Minibinder design against a Natrialbaceae UPF0058 family protein

Target sequence: MKKQSLVYMHGLLVQIRNELRDCGDVPADAYGEYDERNVSPMSVHRRKGAHGEAIGLLGEGILRTIAHQRDENELEKRERPLPSRVDGWELPDQ

Starting binder sequence: SDEAKKAIKNIISLLSSKALKEQVEKALEVLDGKELEYVIPILKVHVVARIIFKNNKDSVSKKEFDKYLEGFREALEKILKDDDDDD

All structures and binding outcomes here came from computational prediction, and none was measured in an assay.

1. For N55D, I79D and D86E, the predicted binding verdict was strongly unfavorable, and the starting design remained the baseline. The candidate could not be placed on the target with confidence. In the baseline, binder Ile79 lay against target Met1 and Met9, Asp86 formed a salt bridge with target Lys48, and Asn55 had no stable partner. A charged aspartate among methionines was a plausible cause, though the mutations were not tested separately.

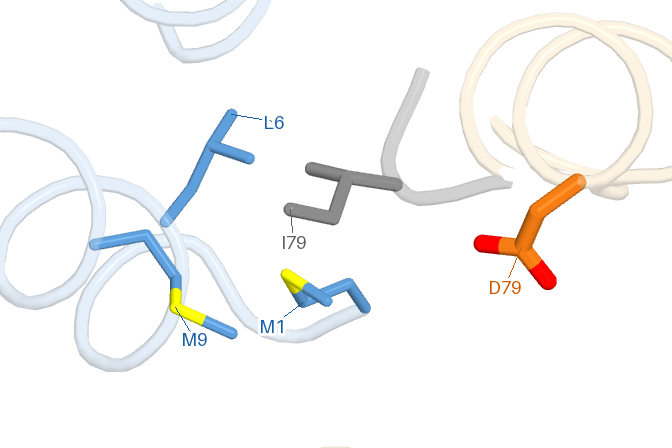
I79D near target Met1, Leu6 and Met9, with the candidate laid onto the baseline pose, the old side chain gray, the new one orange and target residues blue. Here and below, any dashes link polar atoms that lie close in one sampled model; the text follows the consensus of the predictions, so the two can differ.

2. Binding was evaluated for A49V and K62E, which were predicted neither to help nor to hurt, and the baseline stayed. In the binder's third helix, Val49 met target Ile66 just as alanine had. Binder Glu62 rested against target Arg70, which lysine had only grazed, but formed no salt bridge despite the opposite charges.

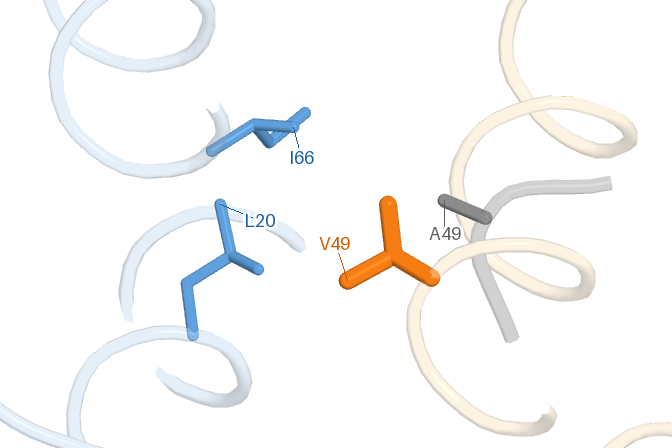
A49V with target Leu20 and Ile66.

3. Engineered into the baseline, R50M and D87N tightened predicted binding, and both were carried forward. Binder Arg50 had formed a salt bridge with target Glu19 and touched Cys23. Methionine gave up the bridge and lay against target Glu19, Leu20 and Cys23, suggesting that nonpolar packing suited this patch better than charge pairing. Binder residue 87 had no stable contact in either form, although removing its charge may have contributed.

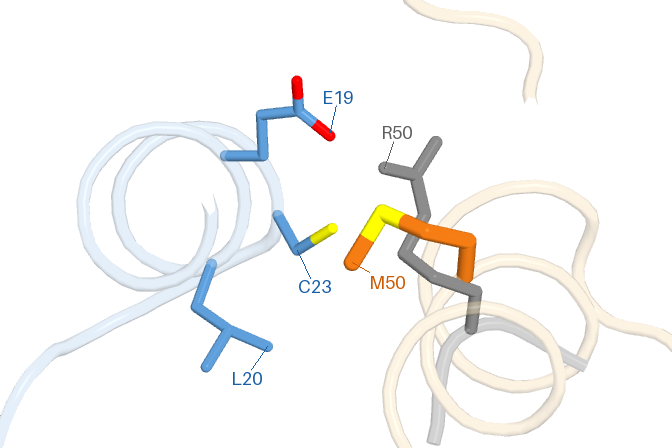
R50M with target Glu19, Leu20 and Cys23.

4. When Q23K and F53W were introduced, predicted binding weakened, and neither was kept. Binder Gln23 had hydrogen-bonded to the backbone of target Gly11; Lys23 instead made a backbone hydrogen bond with target Tyr8. Binder Trp53 hydrogen-bonded to target Gln69 and reached Asn73, but left the Cys23, Ile66 and Arg70 that phenylalanine had covered. Binder Met50 also lost target Glu19 and Leu20, so the larger ring may have disturbed the neighboring packing.

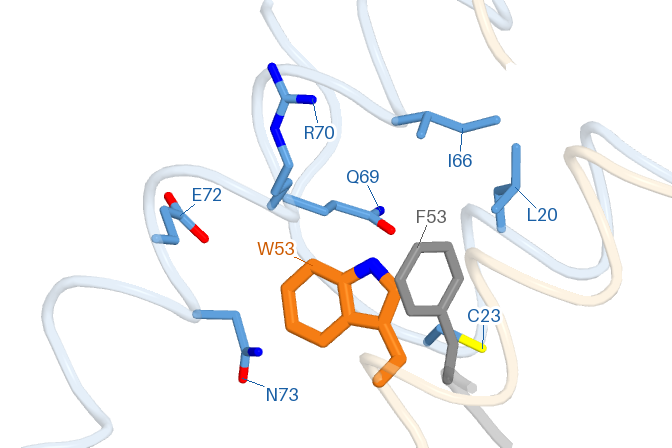
F53W with target residues including Cys23, Ile66, Gln69, Arg70 and Asn73.

5. Relative to the baseline, S13K with F65L was expected to bind about the same and was not adopted. Binder residue 13, in the first helix, had no lasting target contact as serine or lysine. In the fourth helix, Leu65 covered target Ile66 and Arg70 as phenylalanine had, so an aromatic ring seemed unnecessary there.

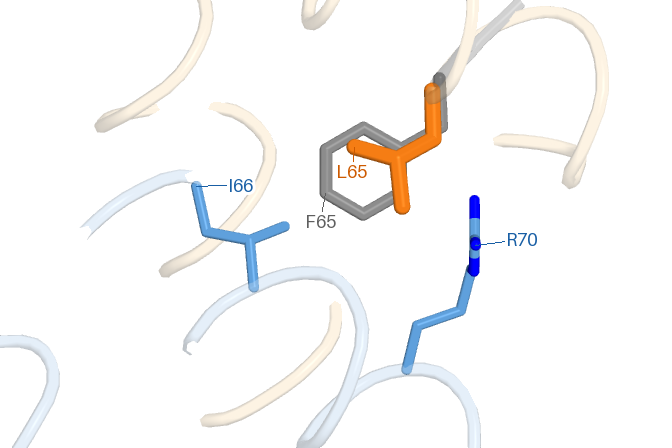
F65L with target Ile66 and Arg70, the old binder laid onto the new pose.

6. Looking at E35R, H46Q and I79L, the computed verdict was unfavorable, and the baseline stood. Binder Arg35 still touched target Met1 but lost glutamate's hydrogen bond to Ser5. Binder Gln46 kept target Ile16 but dropped histidine's packing and hydrogen bond with Glu19. Binder Leu79 retained target Met1 and Met9 and added Ile55, which made the changes at 35 and 46 the likelier causes.

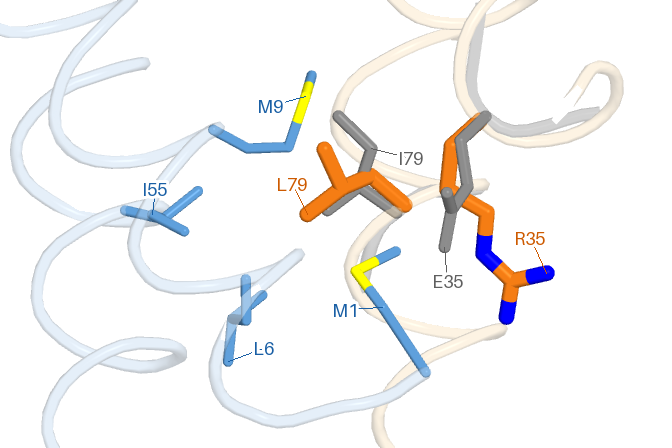
I79L and E35R with target Met1, Leu6, Met9 and Ile55, the old binder laid onto the new pose.

7. Binding was modelled for V39L, I42Y and M50A, which hurt it severely and were discarded. Binder Ala50 lost methionine's hold on target Glu19, Leu20 and Cys23, probably because it was too short. Binder Leu39 kept target Met9 and Leu12, while Tyr42 added Met9 to the existing Leu13 contact. Their neighbors Tyr38 and Leu43 lost target Met9 and Leu12 respectively, so crowding along the third helix may also have mattered.

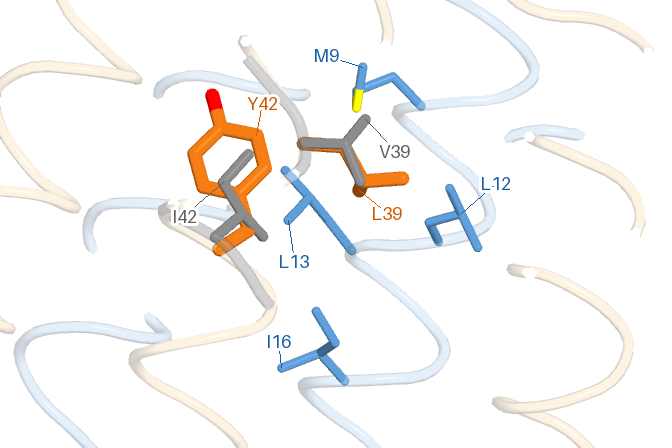
I42Y and V39L with target Met9, Leu12, Leu13 and Ile16.

8. Built into the baseline, A27M, F65L and D83A strengthened predicted binding, and all three were carried forward. In the binder's second helix, Met27 reached target Tyr8, Met9 and Leu12, a hydrophobic patch that alanine had left untouched. Binder Ala83 kept target Leu6 and replaced aspartate's packing on Lys48 with a backbone hydrogen bond. Binder Leu65 kept the same partners and had appeared neutral in candidate 5, so the gain probably came from 27, 83 or both. Binder Gln23 meanwhile moved its hydrogen bond to the backbone of target Tyr8.

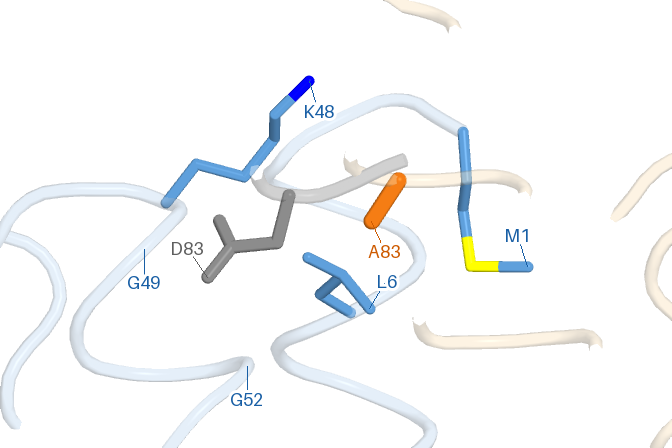
D83A with target Met1, Leu6, Lys48, Gly49 and Gly52.

9. With Q23M, K54N and F72L in the binder, binding was expected to weaken, and the baseline was retained. Binder Phe72 had spanned target Leu13, Gly59, Ile62 and Leu63, whereas leucine reached only Leu63. Glycine leaves a hollow on a helix surface, which the ring probably filled better. Binder Met23 also lost the hydrogen bond to target Tyr8, and Asn54 hardly reached target Cys23, on which lysine had rested.

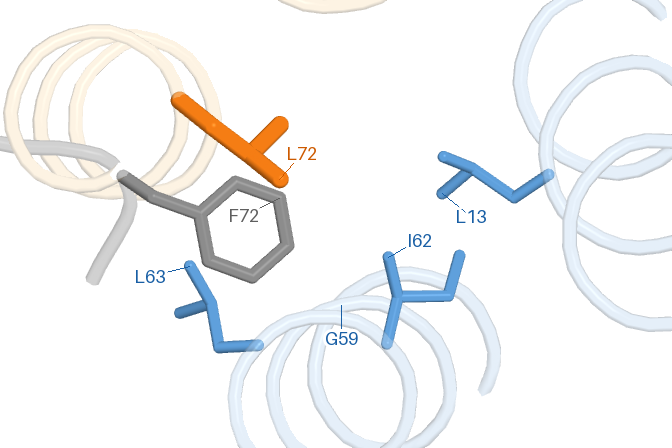
F72L with target Leu13, Gly59, Ile62 and Leu63.

10. Compared with the baseline, S17H with Q23H was predicted to bind similarly and was not kept. Binder His17, in a loop, stayed against target Glu19 without serine's hydrogen bond. Binder His23 hydrogen-bonded to the backbone of target Tyr8 and Leu12 and lay over Gly11, apparently filling glutamine's role as a donor.

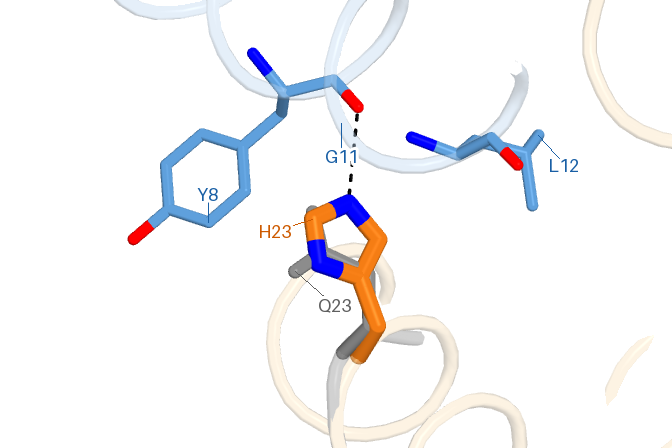
Q23H with target Tyr8, Gly11 and Leu12.

11. For D58K, L65F and L76I, the predicted verdict was neutral, leaving the baseline unchanged. Binder Lys58 lost aspartate's salt bridge with target Lys77, suggesting that this loop contact mattered little. Binder Phe65 again met target Ile66 and Arg70. Binder Ile76 kept target Leu13 and exchanged Gly59 for Ile55, remaining in nonpolar surroundings.

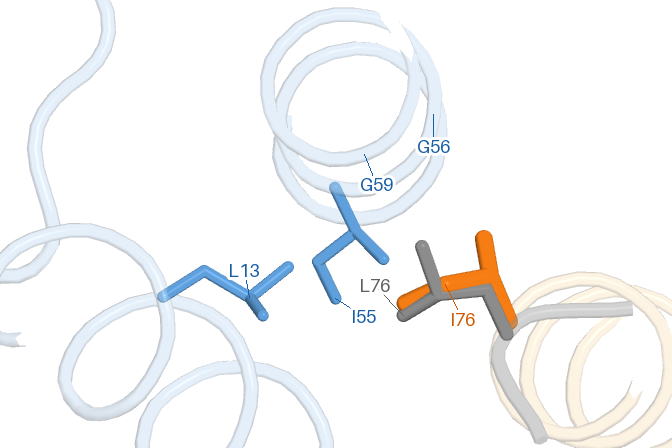
L76I with target Leu13, Ile55, Gly56 and Gly59.

12. Binding was computed for K44G, H46F and A83D, which hurt it and were dropped. Binder Gly44 lost lysine's contact with target Trp89, and glycine also tends to destabilize a helix. Binder Phe46 gave up the hydrogen bond to target Glu19 but added Leu20 to its packing on Ile16 and Glu19. Binder Asp83 formed a salt bridge with target Lys48 in place of alanine's backbone hydrogen bond, which was not enough to offset the combined cost.

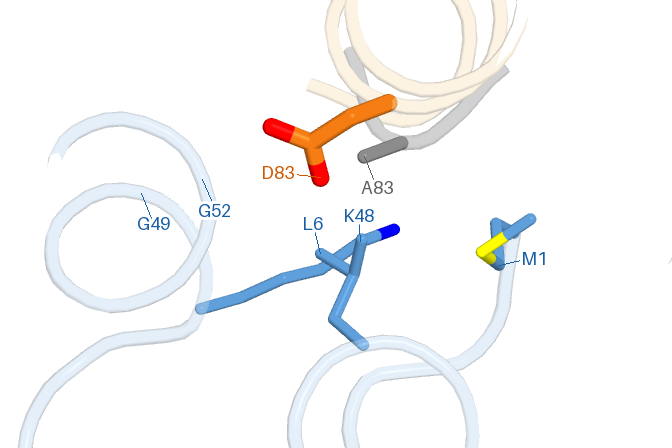
A83D with target Met1, Leu6, Lys48, Gly49 and Gly52.

13. Engineered into the baseline, F53V and D58E preserved predicted binding and were not adopted. Binder Val53 kept target Cys23 and Gln69 but lost Leu20, Ile66 and Arg70. Binder Glu58 replaced the salt bridge to target Lys77 with a backbone hydrogen bond. The contacts did not explain why so much lost packing cost so little.

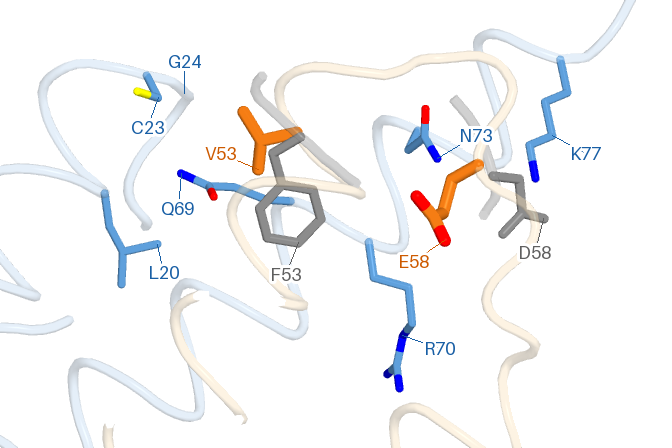
F53V and D58E with target residues including Leu20, Cys23, Gln69, Arg70 and Lys77.

14. Once Q23V, Y38I and A49F were introduced, modelled binding weakened, so the baseline stayed. Binder Phe49 extended beyond target Ile66 to Leu20, Gln69 and Arg70, but binder Phe53 and Leu65 both lost Ile66. The new ring seemed to displace its neighbors. Binder Val23 could not keep the side-chain hydrogen bond to target Tyr8, and Ile38 retained target Met9 but lost Met1.

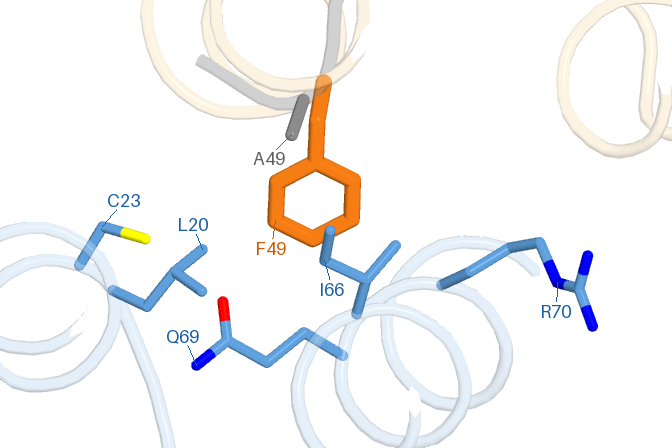
A49F with target Leu20, Cys23, Ile66, Gln69 and Arg70.

15. Relative to the baseline, V47F, K62R and D82F together were predicted to bind worse and were set aside. Binder Phe47 lost valine's contact with target Trp89. Binder Arg62, like lysine, held a positive charge close to target Arg70. Binder Phe82 still touched target Met1 but lacked aspartate's hydrogen bonds to its backbone, which may have loosened the grip on the target's N-terminus.

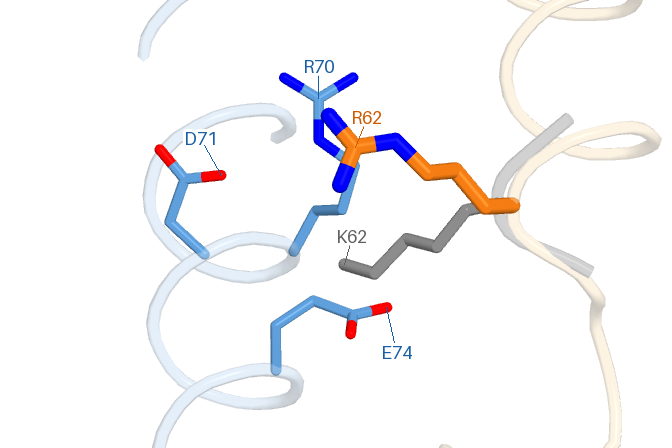
K62R with target Arg70, Asp71 and Glu74.

16. Looking at L20V, H46F and L69A, the predicted verdict was favorable, and this candidate became the baseline. The pose shifted. Binder Val20 sat on target Gln15 and Ile16, where leucine had touched Glu19. Binder Phe46 again traded histidine's hydrogen bond for packing that extended to target Leu20. Binder Ala69 kept target Leu63 and released Ile66, while Ile52 gained target Gln69 and Arg70. Since H46F had also appeared in the weaker candidate 12, its value was uncertain; the smaller residues at 20 and 69 may have let the helices settle around it.

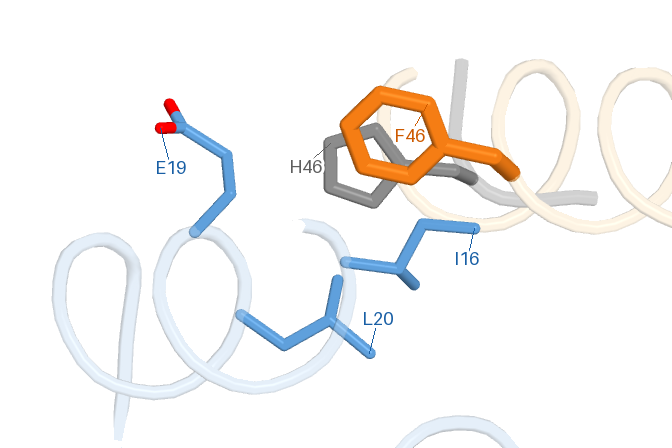
H46F with target Ile16, Glu19 and Leu20.

17. Binding was evaluated for V20I, Y38F and N55L, which were predicted to hurt it greatly and were not kept. Binder Ile20 retained target Gln15 and Ile16 and added Glu19. Binder Phe38 kept target Met1 but lost Met9, and Leu55 lost asparagine's loop contact with target Val86. Binder Asp82 also lost its backbone-to-backbone hydrogen bond with target Met1, and Ala83 lost target Leu6. These modest changes did not fully explain the size of the drop.

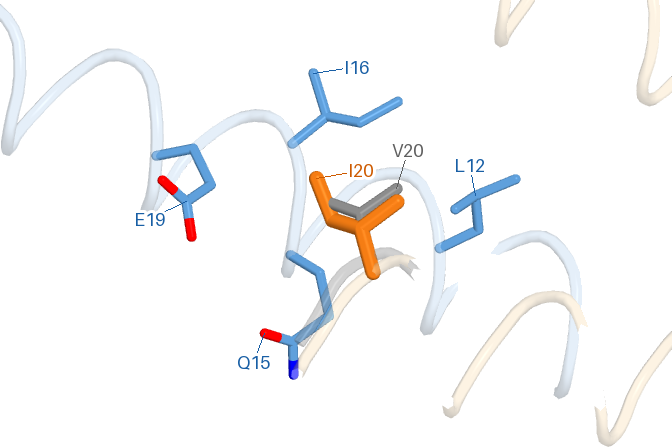
V20I with target Leu12, Gln15, Ile16 and Glu19, the old binder laid onto the new pose.

18. Added to the baseline, E35Q and I79M left predicted binding about the same and were not adopted. Binder Gln35 kept target Met1 and the hydrogen bond to Ser5, so the negative charge appeared dispensable. Binder Met79 added target Leu6 and Ile55 to Met1 and Met9 without evident benefit.

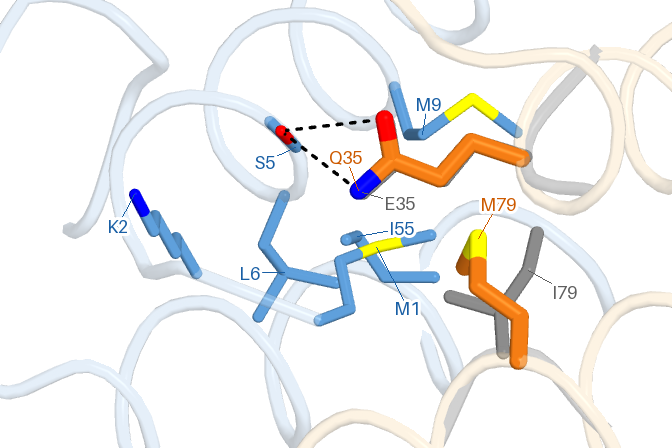
I79M and E35Q with target Met1, Lys2, Ser5, Leu6, Met9 and Ile55.

The best design was candidate 16, carrying L20V, A27M, H46F, R50M, F65L, L69A, D83A and D87N. It was predicted to bind far better than the starting design, with a confidently modelled interface.

Final binder sequence: SDEAKKAIKNIISLLSSKAVKEQVEKMLEVLDGKELEYVIPILKVFVVAMIIFKNNKDSVSKKELDKYAEGFREALEKILKDADDDN

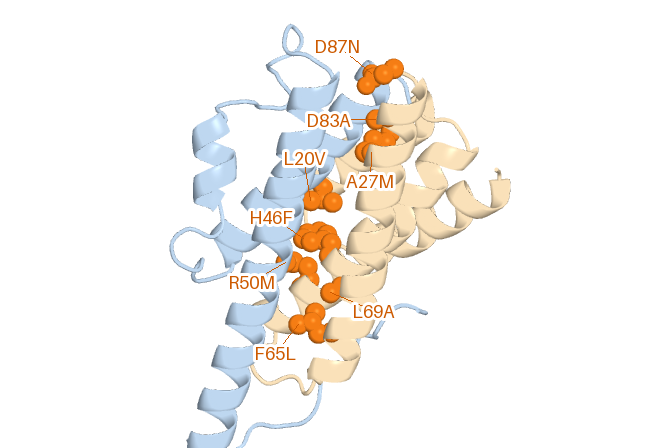
The final complex, with the target pale blue, the binder pale orange and side chains that differ from the start shown as orange spheres.

The predictions favored broad nonpolar coverage of the target's helices, though every mutation was tested in combination, so individual preferences remained inferences. Binder Met27 covered target Tyr8, Met9 and Leu12. Binder Phe46 and Met50 together covered target Ile16, Glu19, Leu20 and Cys23, and Phe72 lay across target Leu13, Gly59 and Leu63. Around target Met1 and Met9, the predictions favored binder Tyr38 and a nonpolar residue at 79, either isoleucine or methionine. The favored design had small residues at binder positions 20, 49, 69 and 83, and in its pose the third helix also met the target's C-terminal loop at Trp89, Leu91 and Pro92.

The favored polar contacts were hydrogen bonds: binder glutamine or histidine at 23 to the backbone of target Tyr8, glutamate or glutamine at 35 to target Ser5, and Asp82 to the backbone of target Met1. Salt bridges from binder positions 50, 58 and 83 appeared expendable, and position 65 accepted leucine or phenylalanine.

The predictions disfavored candidates with a charge at binder position 79, alanine at 50, leucine at 72, glycine at 44, or a replacement for Tyr38 or Asn55. They also disfavored those with added bulk at 42, 47, 49 or 53, where a larger side chain tended to cost existing contacts, either its own or its neighbors'.